# Edits to a minibinder against a head-to-tail adaptor from Asanoa

The target was a head-to-tail adaptor from Asanoa, or possibly one domain of it.

Target sequence: MNDATGSTPMHPDQHVPPTAPADELAATAVEILAEWNAEGLRPAERRAVNAIRVRVVSATVVEASGEDDFWPSELLTTAAEQHDLPGAPWRVSKTPTVYRFDAWPVAL

Starting binder sequence: MSSRREREEALRALERFGRALERRGYSALYVRQMIRAGRRAIERGALPAPEEALLEDIESDSEKRALLEEFPELAAAFRRLEEREERRR

Co-folded model of the target and the binder:
């Protein structure tokens, strides 16, 4: 930030909505799903990919549910890698299959 | 998998595994994502996470057995999956 006559921000950004890392990660995951659906998939693979639902559950946590243990986890991991986020998804339920990823920006 | 040479050998085995999947008709996307998952696990000193999902889409028990004989590092992942299922209530 540079000092200049009256250059210091006089108005804090009053209406800038918080940019939630989960919203950004979820948007990337949805884009990846669209790319995956454009691929030449076997019928079982297409069913598994089309069953995935992405949900933002908090400011930092994204959830992916599906019918198998590979595609929802891989989706969250692939999205996180595009944002250089550390960590891995964890499973919160097996029946139904539900994975979550914490997009908190601090590496632990 | 603690040494660099062991890691390099596992990565070469993973590439052979990917080609075996292609020969069996799995999609290019599936093979690519499976290899990425395997590479992550090898780099972290573990099989792909979640390791139980790595072979879930292979429906034939004879195919699973043949692949596991060729890629012994994957057998530990299956054993962990079986142990988790036994403990689940």
């Amino acid at each position: 930030m540079n000092d200049a006559t009256g250059s210091t921000p006089m108005h804090p950004d009053q209406h800038v909505p918080p940019t939630a890392p989960a919203d950004e990660l979820a948007a990337t995951a949805v884009e990846i799903l669209a790319e995956w659906n454009a691929e030449g998939l076997r019928p079982a693979e297409r069913r598994a990919v089309n069953a995935i639902r992405v949900r933002v559950v908090s400011a930092t946590v994204v959830e992916a549910s599906g019918e198998d243990d590979f595609w929802p986890s891989e989706l969250l991991t692939t999205a996180a890698e595009q944002h250089d986020l550390p960590g891995a998804p964890w499973r919160v339920s097996k029946t139904p299959t539900v994975y979550r990823f914490d997009a908190w920006p601090v590496a632990l | 998998m603690s040494s660099r040479r062991e890691r390099e050998e596992a990565l070469r085995a993973l590439e052979r595994f990917g080609r075996a999947l292609e020969r069996r008709g799995y999609s290019a996307l599936y093979v690519r994502q499976m290899i990425r998952a395997g590479r992550r696990a090898i780099e972290r000193g573990a099989l792909p996470a979640p390791e139980e999902a790595l072979l879930e889409d292979i429906e034939s028990d004879s195919e699973k057995r043949a692949l596991l004989e060729e890629f012994p590092e994957l057998a530990a992942a299956f054993r962990r999956l079986e142990e988790r299922e036994e403990r689940r209530r």

All structures and effects on binding described here were computational predictions, not measurements.

## Trial 1: methionine 34 to phenylalanine and aspartate 57 to glutamate

When these edits were introduced, the predicted complex was much tighter. Binder Met34 had rested against target Phe70, and binder Asp57 had lain near the like-charged target Asp68. Both new side chains only grazed Phe70, the binder shifted, and its Glu56 gained a salt bridge to target Arg91. Relief of charge repulsion may have helped, although the edits were not separated. The variant became the current lead.

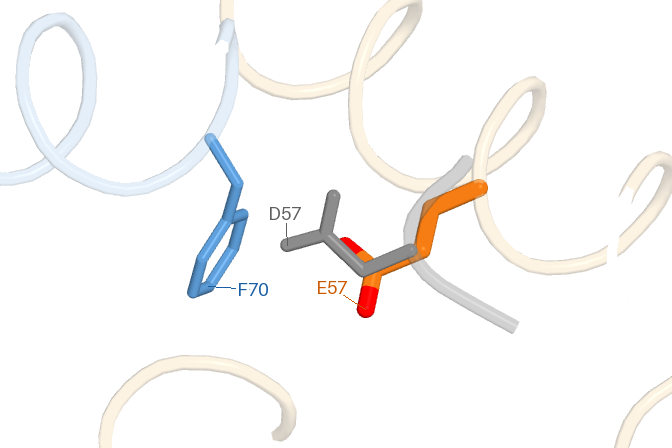
Aspartate 57 to glutamate near target Phe70, with the old binder laid onto the new pose (old side chain gray, new orange, target residues blue). Each close-up shows one of several predicted models, with close polar atoms joined by dashes; the text follows the consensus of the predictions, so the two can differ.

## Trial 2: tyrosine 26 to aspartate and glutamate 56 to lysine

According to the model, this pair likely enhanced binding. In a binder loop, Tyr26 had only brushed target Arg42 and Glu45, whereas Asp26 formed a salt bridge with Arg42, albeit near the negative Glu45. In binder helix 3, Lys56 made no stable contact, giving up salt bridges to target Arg91 and Lys94 but removing an acid from beside target Asp69. Either change in charge could have contributed. Both edits were carried forward.

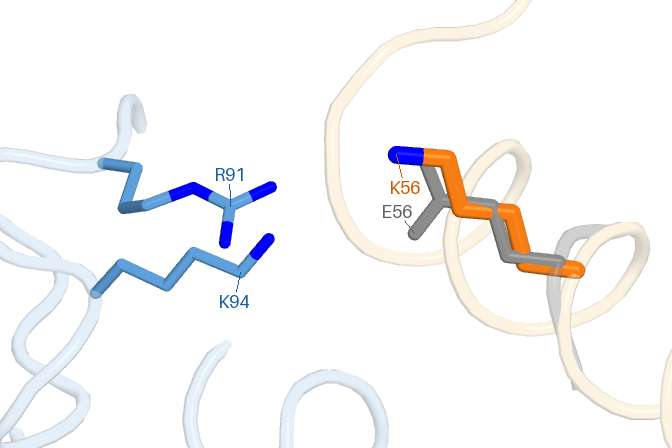
Glutamate 56 to lysine, shown with target Arg91 and Lys94.

## Trial 3: phenylalanine 34 to methionine

This reversion appeared beneficial to predicted binding. Either side chain at this helix 2 position made only glancing contact with target Phe70, so the contacts did not explain the gain. The result suggested that the first trial had owed more to binder Glu57 than to Phe34. Met34 was kept in the current lead.

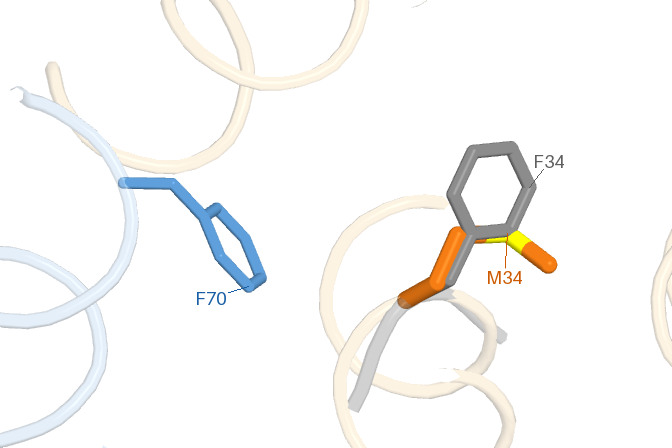
Phenylalanine 34 to methionine, shown with target Phe70.

## Trial 4: proline 48 to phenylalanine and proline 50 to methionine

These edits seemed to leave predicted affinity much lower. Binder loop residue 48 still met target Ala88. In helix 3, binder Pro50 had nestled against target Phe70, Ser73, Glu74 and Pro89, but Met50 retained only Ser73 and Pro89. Binder Ala49 and Ala53 also lost packing, suggesting that the larger side chains unseated the start of this helix. Neither edit was kept.

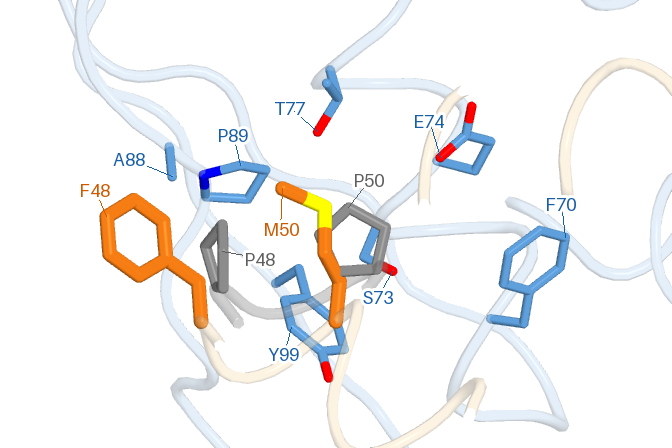
Proline 50 to methionine and proline 48 to phenylalanine, with target residues including Phe70, Ser73, Ala88 and Pro89.

## Trial 5: leucine 29 to isoleucine and glutamine 33 to phenylalanine

With these helix 2 edits, the modelled complex was much weaker. Binder Ile29 kept the leucine's contacts with target Trp36, Glu39 and Leu41 but no longer reached Trp71. Binder Phe33 preserved the glutamine's packing but could not reproduce its hydrogen bonds to target Glu74 and Thr78. Either loss may have mattered, and the current lead was retained.

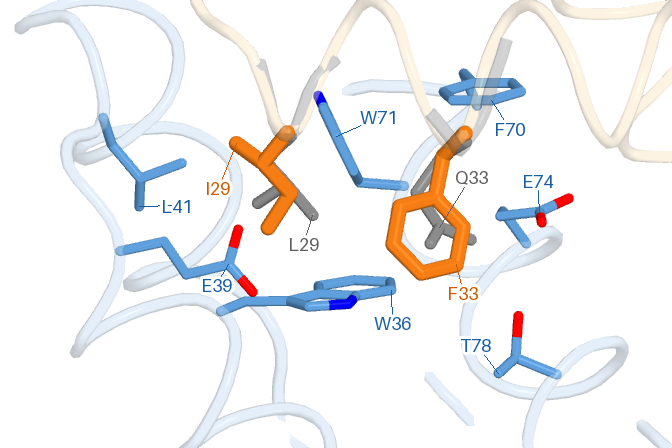
Glutamine 33 to phenylalanine and leucine 29 to isoleucine, with target residues including Trp36, Trp71, Glu74 and Thr78.

## Trial 6: leucine 29 to phenylalanine

The model indicated that this edit likely diminished binding. Binder Phe29 met the same target residues as the leucine. However, binder Tyr30 lost target Trp71, and binder Gln33 lost target Trp36 and its hydrogen bond to Glu74. The ring probably displaced its neighbours, at a cost that a new salt bridge from binder Arg44 to target Glu81 did not offset. The edit was dropped.

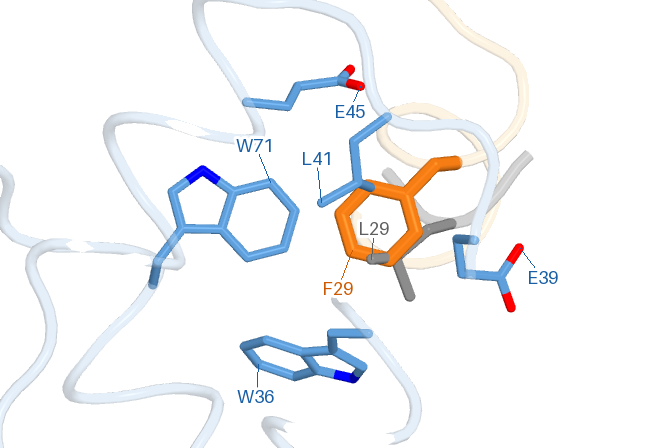
Leucine 29 to phenylalanine, shown with target Trp36, Glu39, Leu41, Glu45 and Trp71.

## Trial 7: proline 50 to threonine and alanine 53 to arginine

This pair appeared strongly detrimental to predicted binding. Binder Thr50 gained a hydrogen bond to target Ser73 but lacked the proline's contacts with Glu74 and Pro89. Binder Ala53 had lain against target Asp69 and Phe70; Arg53 formed a salt bridge with Asp69, left Phe70 and approached the positive target residues Arg91 and Lys94. Lost packing and repulsion plausibly outweighed the new polar bonds. Neither edit was kept.

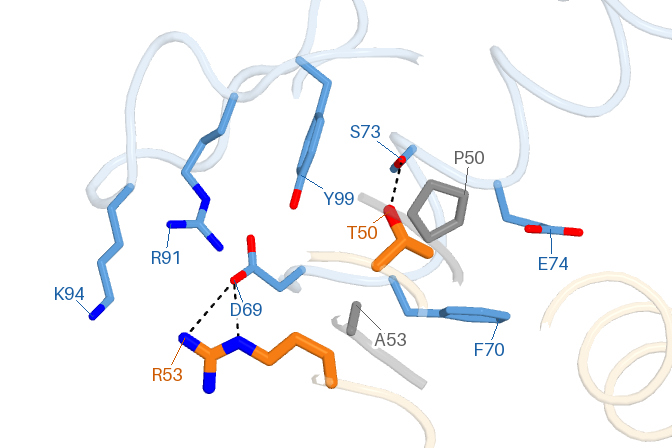
Proline 50 to threonine and alanine 53 to arginine, with target residues including Asp69, Ser73, Arg91 and Lys94.

## Trial 8: serine 27 to arginine and arginine 40 to glycine

These edits seemed to leave computed affinity far lower. In the current lead, binder Ser27 hydrogen-bonded from its loop to target Glu45, while binder Arg40, in helix 2, formed salt bridges with target Glu74 and Glu81 and lay against Thr77. Glycine could not supply those interactions, but the variant could not be placed reliably, so its contacts were unknown. It was set aside.

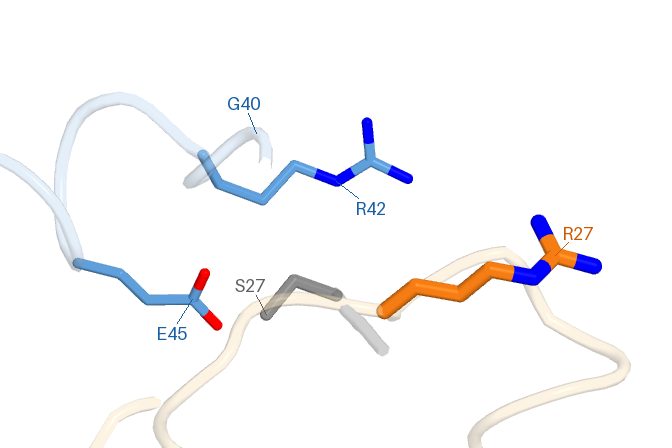
Serine 27 to arginine near target Gly40, Arg42 and Glu45, with the variant laid onto the earlier design's pose.

## Trial 9: aspartate 26 to alanine and proline 50 to aspartate

When both edits were made, the predicted complex was much weaker. Binder Ala26 removed a negative charge near target Glu45 and only skimmed Arg42. Binder Asp50 kept target Pro89 but lost the proline's packing with Phe70, Ser73 and Glu74, and binder Ala49 and Ala53 lost contacts too. Disruption along helix 3 was a plausible cause, though this trial did not isolate it. The current lead stood.

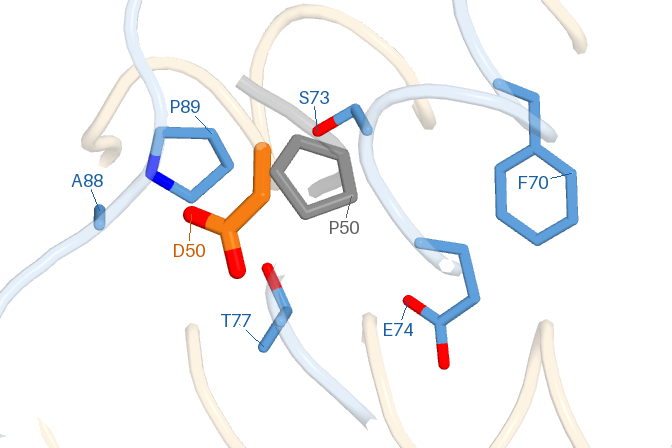
Proline 50 to aspartate, with target residues including Phe70, Ser73, Glu74 and Pro89.

## Trial 10: alanine 49 to glycine

By the model's account, this edit likely had no appreciable effect on binding. Binder Ala49, in helix 3, had rested on target Pro89 and Tyr99, whereas Gly49 only brushed them and Ser73. The methyl group therefore seemed to contribute little. The current lead kept its alanine.

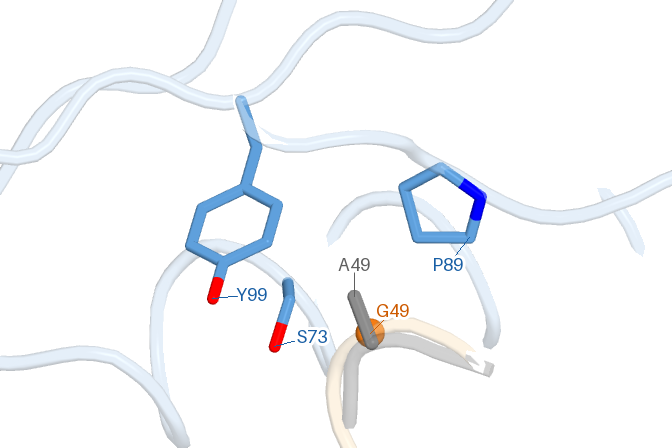
Alanine 49 to glycine, shown with target Ser73, Pro89 and Tyr99.

## Trial 11: serine 27 to leucine and arginine 40 to glutamate

These edits appeared highly detrimental to modelled binding, and no reliable arrangement of the complex emerged. A leucine side chain could not replace the hydrogen bond from binder Ser27 to target Glu45. In the earlier pose, binder Glu40 would also have faced the acidic target Glu74 and Glu81, presumably turning attraction into repulsion. Both edits were discarded.

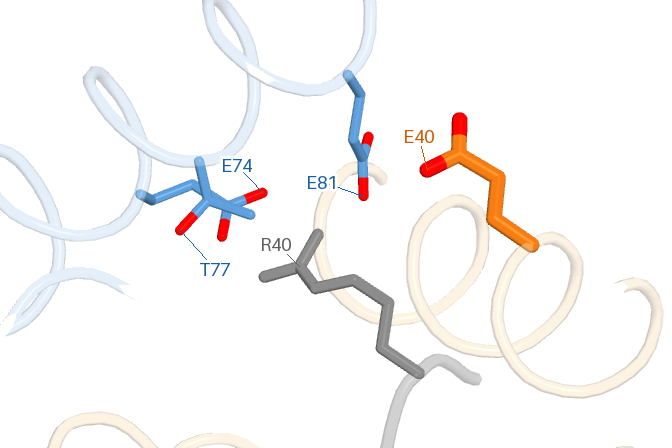
Arginine 40 to glutamate near target Glu74, Thr77 and Glu81, with the variant laid onto the earlier design's pose.

## Trial 12: alanine 37 to leucine

This edit seemed to leave predicted affinity much lower. Binder Ala37, in helix 2, had made only marginal contact with target Phe70 and Glu74, and the leucine variant could not be positioned with confidence. Lying between Gln33 and Arg40 on the binder's contact face, this site probably had little room for a larger side chain. Alanine was retained.

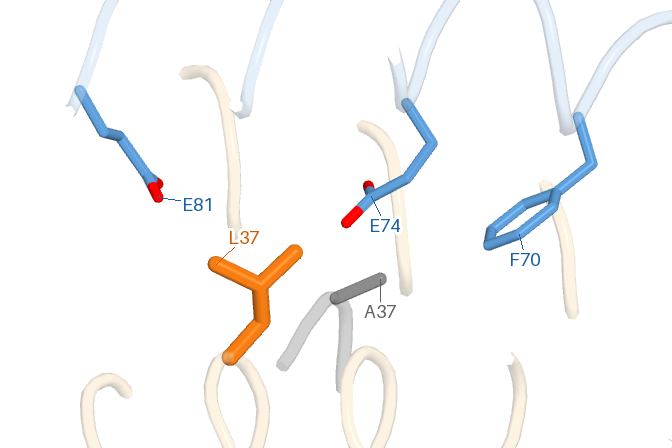
Alanine 37 to leucine, shown with target Phe70, Glu74 and Glu81.

## Trial 13: alanine 49 to leucine

When this edit was introduced, the computed complex was much weaker. Binder Leu49 lost the alanine's contacts with target Pro89 and Tyr99 and found no stable replacement. Because glycine had been tolerated here, excess bulk was a likelier explanation than the loss of those contacts alone. The edit was not kept.

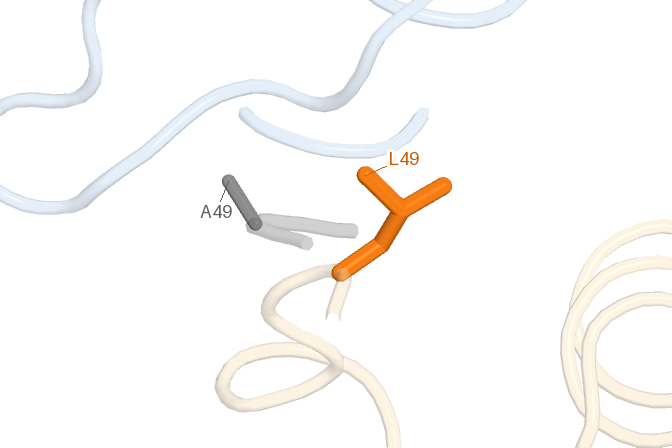
Alanine 49 to leucine, with the old binder laid onto the new pose and no target residue near enough to draw.

## Trial 14: proline 50 to aspartate

According to the model, this edit alone likely diminished binding greatly. Binder Asp50 hydrogen-bonded to target Thr77 and still met Pro89, but lost Phe70, Ser73 and Glu74. Binder Ala53 also came away from target Phe70. As with methionine and threonine, the replacement apparently could not match the fit of the proline ring. This edit could by itself have accounted for the decline in trial 9, and it was dropped.

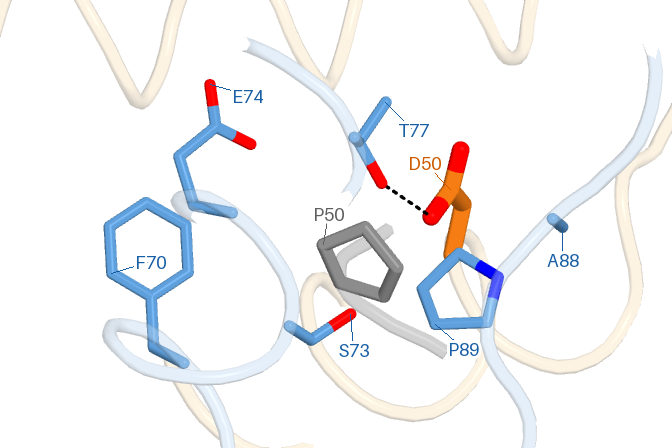
Proline 50 to aspartate, with target residues including Phe70, Glu74, Thr77 and Pro89.

## Trial 15: alanine 53 to leucine and leucine 54 to phenylalanine

This helix 3 pair appeared strongly detrimental to predicted binding. Both original binder residues had leaned on target Phe70. Afterwards, binder Leu53 met only target Asp69, binder Phe54 had no stable contact, and binder Ala49 and Pro50 parted from target Pro89. The added bulk may have kept the helix from seating closely. The current lead was unchanged.

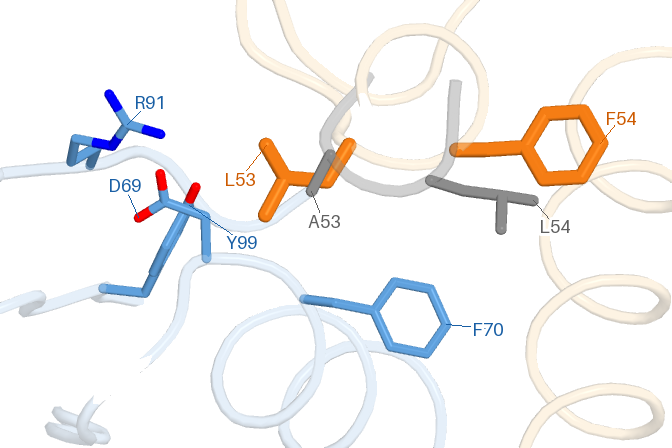
Alanine 53 to leucine and leucine 54 to phenylalanine, shown with target Asp69, Phe70, Arg91 and Tyr99.

## Trial 16: arginine 32 to threonine and arginine 44 to leucine

These helix 2 edits seemed to leave modelled affinity far lower. Binder Arg32 had formed a salt bridge with target Glu39, while binder Arg44 had only grazed target Glu81. Neither replacement held a contact, and the bridge from binder Arg36 to target Glu81 also vanished. Removing positive charge opposite this acidic surface was the probable cost. Neither edit was kept.

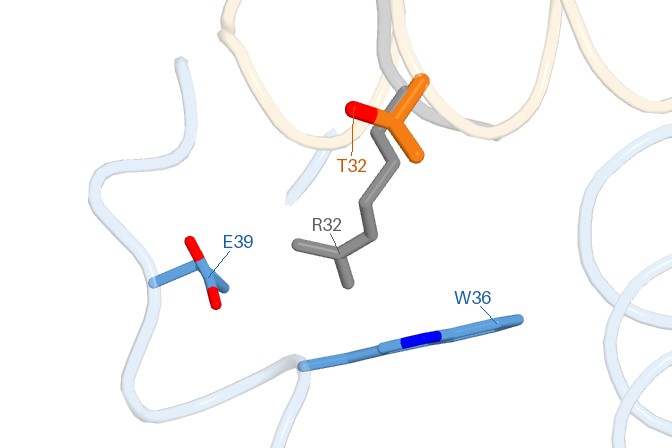
Arginine 32 to threonine, shown with target Trp36 and Glu39.

## Trial 17: aspartate 26 to glutamate and leucine 54 to tyrosine

With these edits in place, the predicted complex was much weaker. Binder Glu26 remained near the like-charged target Glu45, and binder Tyr54 still met target Phe70, so the direct contacts explained little. Binder Pro50, however, lost target Phe70 and Glu74, perhaps because the larger ring at position 54 nudged helix 3. The variant was set aside.

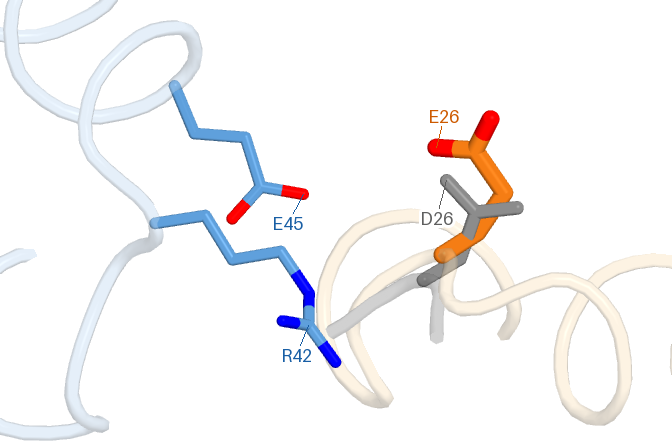
Aspartate 26 to glutamate, shown with target Arg42 and Glu45.

## The final design and what the target favored

The best design came from trial 3 and carried tyrosine 26 to aspartate, glutamate 56 to lysine and aspartate 57 to glutamate. It was predicted to bind much more tightly than the starting design, through a confidently modelled interface.

Final binder sequence: MSSRREREEALRALERFGRALERRGDSALYVRQMIRAGRRAIERGALPAPEEALLKEIESDSEKRALLEEFPELAAAFRRLEEREERRR

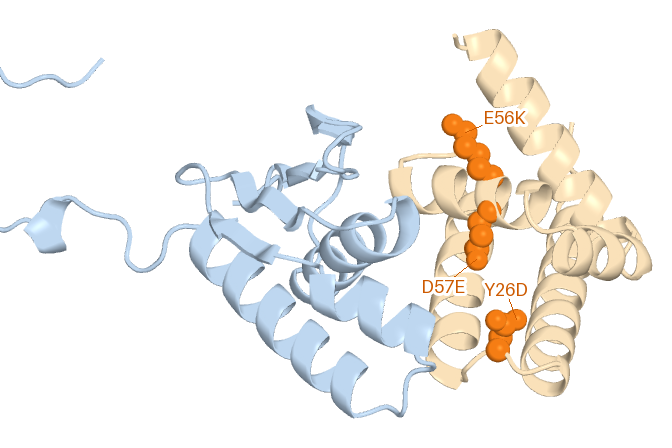
The whole final complex, with the target pale blue, the binder pale orange and side chains that differ from the start as orange spheres.

On binder helix 2, the predictions favored leucine at 29 against target Trp36, Leu41 and Trp71, and glutamine at 33, hydrogen-bonded to target Glu74 and Thr78. Binder arginines at 32, 36 and 40 complemented the acidic surface formed by target Glu39, Glu74 and Glu81, while the binder's loop residue Ser27 bonded to target Glu45. On helix 3, the favored arrangement was a close fit of binder Pro50, Ala53 and Leu54 around target Phe70, followed by Lys56 and Glu57, which left no binder acid close to target Asp68 or Asp69.

Single edits argued for keeping proline at binder position 50 and small residues at 37 and 49, and against phenylalanine at 29. Less directly, through paired edits, the predictions disfavored removing positive charge from helix 2, giving up the hydrogen bonds at 27 and 33, and enlarging the side chains at 53 and 54.